# Mutations of a minibinder against PTS sugar transporter subunit IIA

The target was PTS sugar transporter subunit IIA from Peptostreptococcaceae.

Target sequence: MDYLDIKESVRFADHIGNISSPKQYILGLFDKNHFRCIKDKAKYKDILDSMSKCIVDEGACSPTYPKDVWERESYLSTIYTNGVAIPHPIEMTGNKNIISVALIQTDIIYENRVPKIIFMISLIKGNLELHKQISKYLSKIMANKDMVDMLNKSQSYEEFMYKLKIYLGG

Starting binder sequence: MSLLKKLFKKYKPKTSKEFLEVFKEAKEIAENSGESSSEIEEEYENMFPADTPDYAEELAEEEEQ

The two are predicted to dock like this:
Amino acid sequence: MDYLDIKESVRFADHIGNISSPKQYILGLFDKNHFRCIKDKAKYKDILDSMSKCIVDEGACSPTYPKDVWERESYLSTIYTNGVAIPHPIEMTGNKNIISVALIQTDIIYENRVPKIIFMISLIKGNLELHKQISKYLSKIMANKDMVDMLNKSQSYEEFMYKLKIYLGG
Amino acid sequence: MSLLKKLFKKYKPKTSKEFLEVFKEAKEIAENSGESSSEIEEEYENMFPADTPDYAEELAEEEEQ
């Protein structure tokens, strides 16, 4: 009974934590296959299009996703304070929830803004509350320039996620 | 084209505050015609889910308080 009690206690805690922890759920939307460091000069448009193409090629969203992201961008840029960008379409068309990351480790300027970290969002249609929760946590990052700089200097997905988990308390 | 997008095209807002003002007008127009504003609200929130510079400042203040 003792070792079965320990195993069930661990699984029960994991189950409750996964269900009741929006931060832990959101951290699970990051993926090594949707992570990159941009070290060479590039156009911001090409970076966004490449990130969008990866999501489309995996079959995770509508083929219109890249166009829909640029339509949203055309209203008011999604590059925010301290260079945190959160590109997304007006309407989500995803069949899974993904946060795609690019760390811009070179000087790129787009419309007088200097993006440092891109958090591209693709969600299942109708998941507005999750979108709001993601944006709320990312807004904490953009409000802290030192945090943005620390995350931007990461050299691997594992280093980035370690720092992100510490900051978000997850 | 939705009423909200038509008004954005008409007014060409440039700041988060200006976008918010246009959104408020869109809600008022719908309500004055006896319609629900819930679809307009959802459309606006999809575009601006609290990731504007003004939202970032407001969210930071909320988290600190």

Nothing was measured in the laboratory; all structures and effects on binding were computed.

## Trial 1: E42→D

Binder E42, in helix 3, grazed target L128 and was shortened to aspartate. The variant ranked worse than the starting design, which remained the running best. D42 made no persistent contact with the target. The shorter side chain probably fell out of reach, although so marginal a contact explains little.

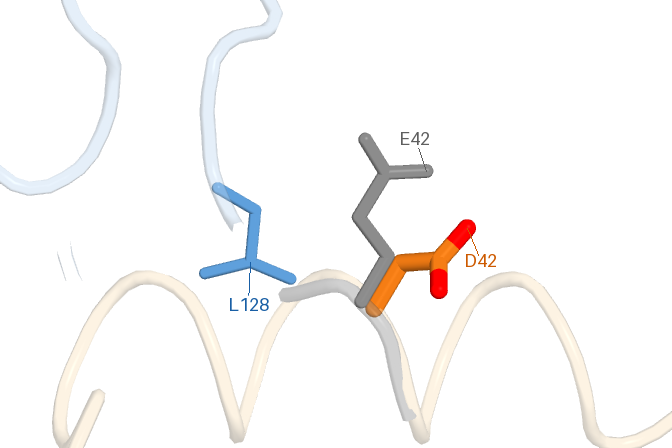
E42→D near target L128, with the old side chain in gray, the new one in orange and target residues in blue. Only one of the repeated predictions is pictured each time, with dashes for its possible hydrogen bonds; the text counts only contacts that most of the models share.

## Trial 2: K14→L

Leucine replaced binder K14, a loop residue in light contact with target L76. The result was a poorer predicted binder. L14 still only brushed L76, while binder P49 lost its packing against target K132. The mutation apparently gave up a charge without gaining useful hydrophobic contact.

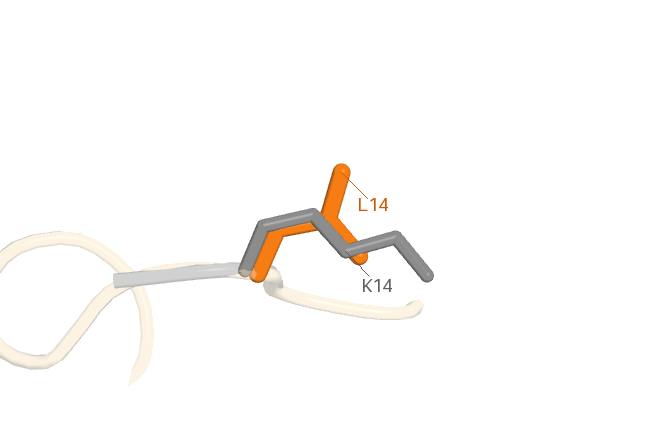
K14→L, with no target residue near enough to be drawn.

## Trial 3: M47→E

Binder M47, in helix 3, lay against target R72, Y75 and I90 and hydrogen-bonded to R72 through its backbone. With glutamate in its place, the design ranked far worse. The binder docked differently, and E47 had no lasting target contact. Despite the nearby arginine, a carboxylate seems to have been a poor substitute for a flexible nonpolar side chain.

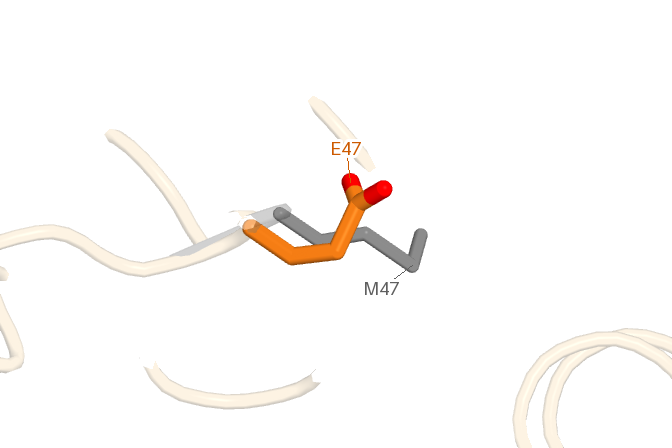
M47→E, with the old binder laid onto the new pose and no target residue in drawing range.

## Trial 4: P49→A

Binder P49, in the loop after helix 3, rested on target H131, K132 and S135. Changing it to alanine gave a much poorer predicted binder. A49 retained only H131, and the binder moved: M47 gained a backbone hydrogen bond to target H88, and A50 met target Y80 and I86. These gains evidently did not compensate for the proline ring, which probably both covered the target helix and stiffened the loop.

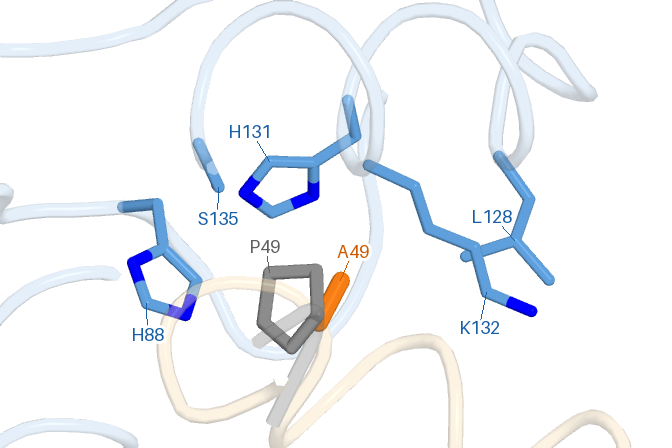
P49→A with target H88, L128, H131, K132 and S135.

## Trial 5: F48→W

Binder F48, a loop residue contacting target R72 and L76, was enlarged to tryptophan. This variant ranked far below the running best. In a different binding arrangement, W48 hydrogen-bonded to target Y80 and lay against Y80, I86 and S135. The larger ring may not have fitted the original site, and its new contacts came at the expense of the old ones.

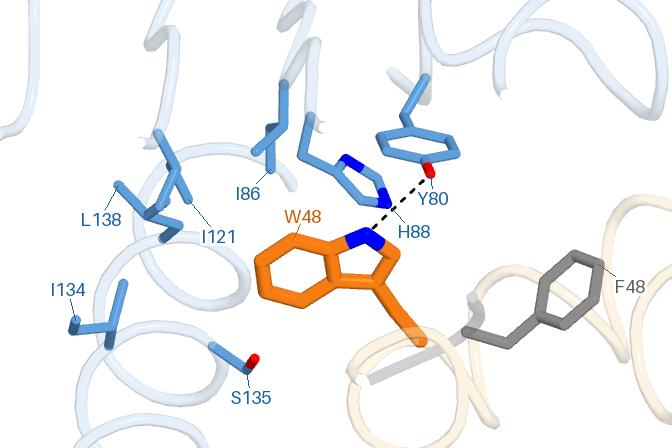
F48→W with surrounding target residues, including Y80, I86 and S135.

## Trial 6: P49→H

Histidine replaced binder P49, the proline seated on target H131, K132 and S135. The design ranked far worse. The binder could not be placed reliably, so no new contacts could be assigned. As with alanine, the loss of proline's compact shape and backbone constraint was a plausible cause.

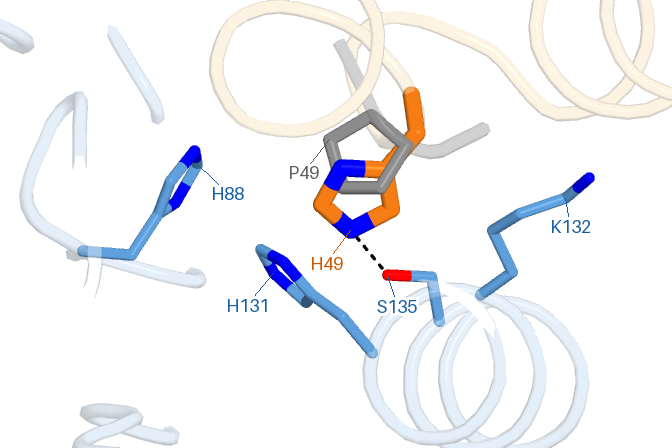
P49→H with target H88, H131, K132 and S135.

## Trial 7: T52→Y

Binder T52, a loop residue that skimmed target Y80, was mutated to tyrosine. A much poorer predicted binder resulted, and its position on the target was uncertain. The bulky ring may have crowded the loop, but there were no dependable contacts to test that idea.

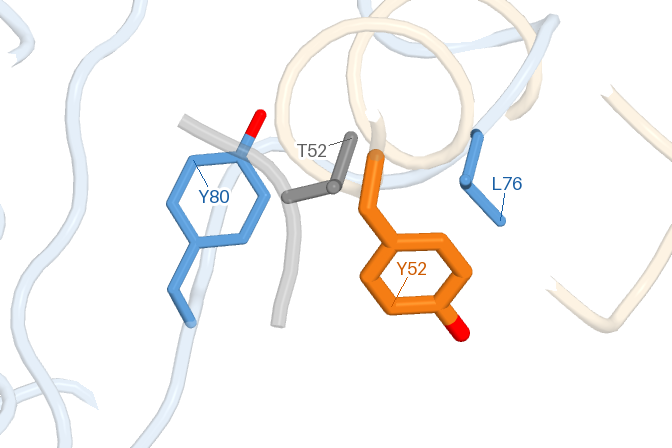
T52→Y, laid onto the earlier design's pose, with target L76 and Y80.

## Trial 8: P49→T

Threonine was substituted for binder P49 at its site on target H131, K132 and S135. The variant ranked far worse than the running best. T49 kept H131 and K132 but not S135. As the binder shifted, M47 gained a backbone hydrogen bond to target H88 and A50 reached target I86, while packing was lost between binder E45 and target K132 and between binder M47 and target Y75. Small, aromatic and branched replacements had all fared badly, suggesting a need for proline itself.

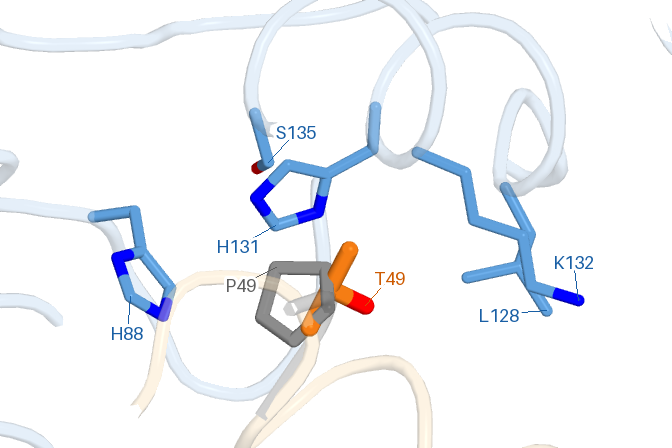
P49→T with target H88, L128, H131, K132 and S135.

## Trial 9: M47→Q

Glutamine, neutral and similar to methionine in length, replaced binder M47, which contacted target R72, Y75 and I90. It made the design a far poorer predicted binder. The binder adopted another orientation in which Q47 had no consistent partner. Because glutamate had behaved alike, lost hydrophobicity was a likelier explanation than added charge.

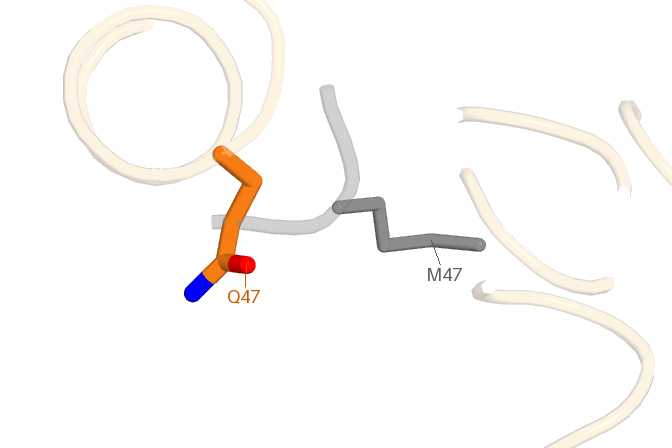
M47→Q, with the old binder laid onto the new pose and no target residue close enough to show.

## Trial 10: P53→D

Binder P53, in helix 4, lightly touched target Y80 and T81 and was changed to aspartate. The design ranked worse, leaving the starting sequence as the running best. D53 pressed against Y80 as the binder shifted. Closer contact was therefore not enough, perhaps because proline had helped set the start of the helix.

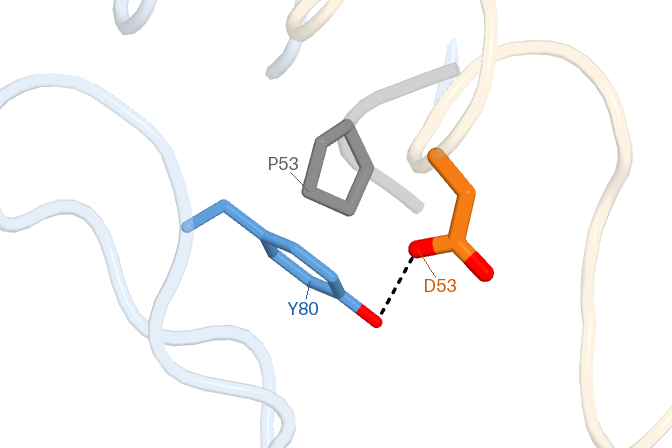
P53→D beside target Y80, with the old binder laid onto the new pose.

## Trial 11: D51→M

Binder D51, a loop residue with only a glancing contact to target S139, was replaced by methionine. The variant ranked better and became the running best.

M51 settled against target L76, and the binder repositioned. Binder K5 and K9 formed salt bridges with target E91 and E71, respectively, and binder K12 came to lie on target Y75. In exchange, binder E45 lost its packing against target L128 and K132, and binder M47 lost its backbone hydrogen bond to target R72. A nonpolar side chain probably suited the surface around L76 better than a carboxylate, although the wider rearrangement may also have contributed.

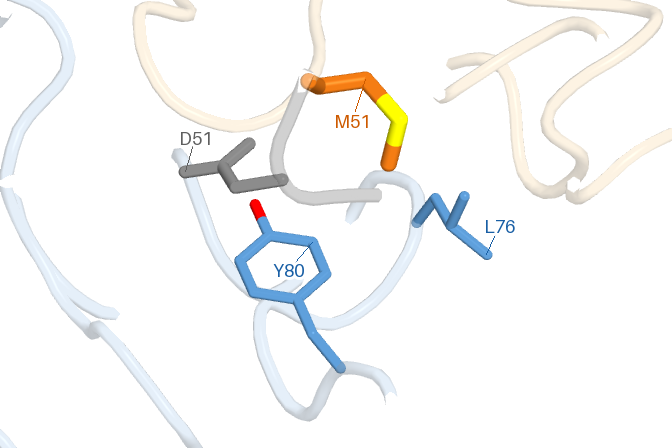
D51→M with target L76 and Y80, the old binder laid onto the new pose.

## Trial 12: N46→A

In the running best, now carrying M51, binder N46 in helix 3 lay against target L128. Truncating it to alanine gave a much poorer predicted binder. A46 made no sustained target contact, and the binder docked in another way. The asparagine may have helped anchor helix 3.

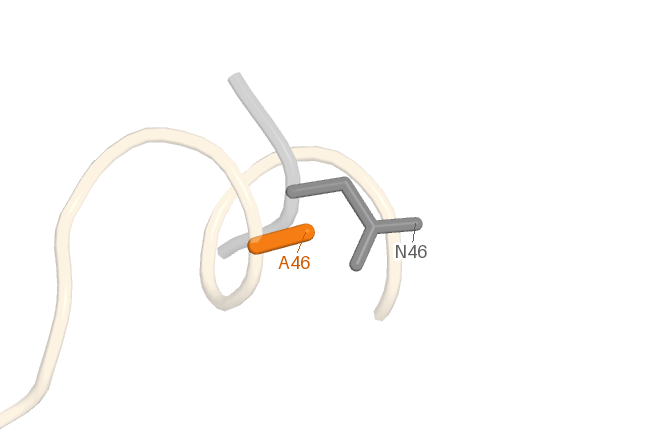
N46→A, with the old binder laid onto the new pose and no target residue near enough to appear.

## Trial 13: K12→R

Binder K12, a loop residue resting on target Y75, was mutated to arginine. This was a better predicted binder, so R12 joined M51 in the running best. R12 kept the Y75 contact and added a salt bridge to target E71 and a hydrogen bond to target S74, while binder K9 gave up its bridge to E71. The broad, flat guanidinium group probably allowed arginine to engage these neighbors together, as lysine had not.

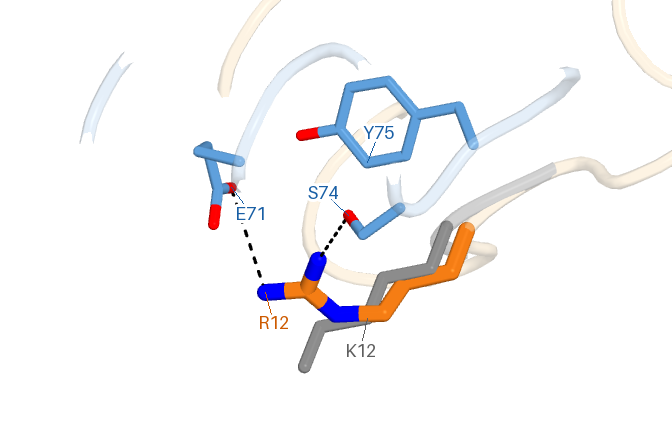
K12→R with target E71, S74 and Y75.

## Trial 14: P13→D

Binder P13, in the same loop, formed a backbone-to-backbone hydrogen bond with target L76. With aspartate there, the design ranked far worse, and no reliable binding position emerged. Although the bond involved no side chain, the proline ring may have held the backbone in the shape needed to make it.

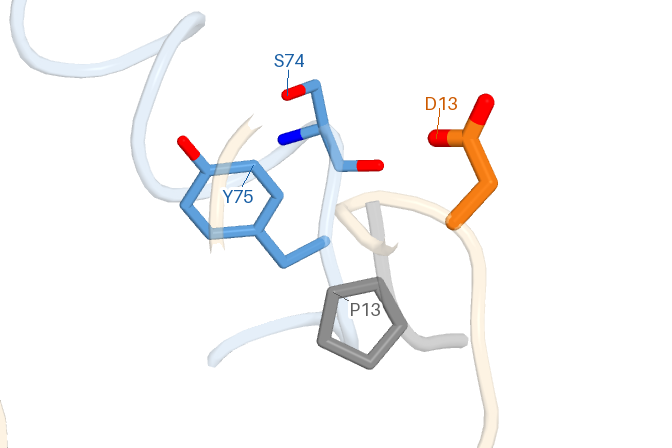
P13→D, laid onto the earlier design's pose, with target S74 and Y75.

## Trial 15: K9→I

Isoleucine replaced binder K9, which sat in helix 1 and now only brushed target E71 and Y75. The mutation produced a far poorer predicted binder. I9 still grazed Y75, but binder R12 lost its salt bridge to target E71, and binder N46 lost a hydrogen bond to target K132. The lysine may have supported the interface indirectly, since its own contacts did not explain so large an effect.

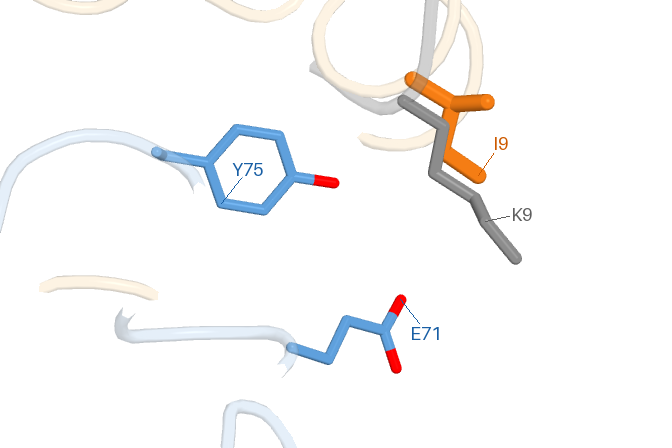
K9→I with target E71 and Y75.

## Trial 16: E45→D

Binder E45, in helix 3, formed a salt bridge with target K132 and was shortened to aspartate. The variant ranked about level with the running best, which kept E45. D45 made only marginal contact with K132. The direct bridge thus appeared dispensable, at least while a negative charge remained nearby.

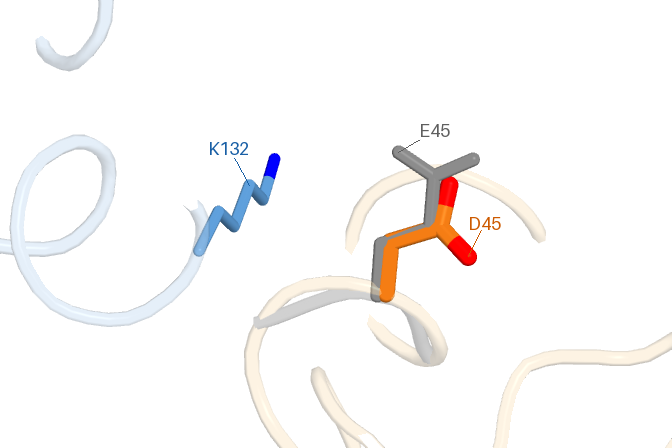
E45→D with target K132.

## Trial 17: E45→H

Binder E45, the salt-bridge partner of target K132, was changed to histidine. The design ranked far worse. Like aspartate, H45 only grazed K132, so the broken bridge alone could not account for the difference. Loss of the negative charge, or a poor fit of the ring, was more likely responsible.

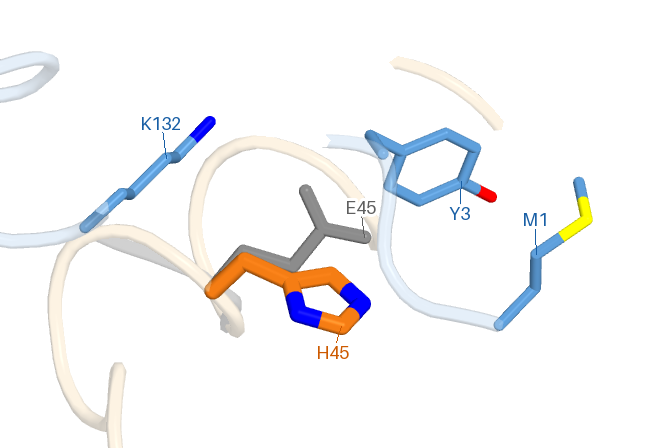
E45→H with target M1, Y3 and K132.

## Trial 18: R12→F

Phenylalanine replaced binder R12, which paired with target E71, hydrogen-bonded to S74 and lay on Y75. The variant was a much poorer predicted binder, and R12 was retained. F12 contacted S74 and Y75 but could not reproduce the polar interactions. Binder K9 regained its bridge to E71, yet hydrogen bonds were lost between binder P13 and target L76 and between binder N46 and target K132. The site seemed to favor a long, positively charged side chain over packing alone.

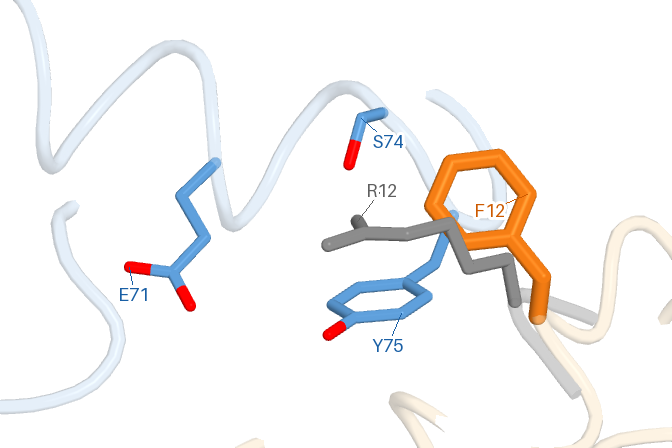
R12→F with target E71, S74 and Y75.

## Final design and target preferences

The best design overall carried D51→M and K12→R. It ranked better than the starting design, and its interface was predicted with confidence.

Final binder sequence: MSLLKKLFKKYRPKTSKEFLEVFKEAKEIAENSGESSSEIEEEYENMFPAMTPDYAEELAEEEEQ

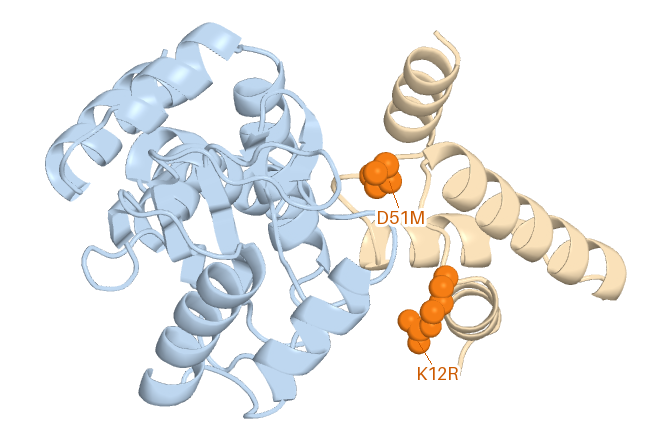
The final complex, with the target in pale blue, the binder in pale orange and side chains that differ from the start as orange spheres.

The predictions favored nonpolar contact around target Y75, L76 and Y80. Binder F8 and F19 covered Y75, F19 and M51 met L76, and A50, M51 and Y55 met Y80, with Y55 also hydrogen-bonding to target T81. Of these binder positions, only 51 was varied, and methionine outranked aspartate there. Alongside, the predictions favored methionine at binder position 47, against target I90, and phenylalanine at 48, against target R72 and Y75.

Charged and polar contacts flanked this patch. Arginine was preferred at binder position 12, facing target E71 and S74, with lysines kept at 9 and 14, while binder K5 paired with target E91. Near target L128 and K132, the predictions favored asparagine at binder position 46 and either acidic residue at 45. Proline was preferred at binder position 13, beside target L76, and at 49, against target H131, K132 and S135.

The predictions argued against replacing prolines 13, 49 or 53, putting polar side chains at 47, introducing larger aromatics at 48 or 52, shortening 42 or 46, and removing the charge at 9, 12, 14 or 45.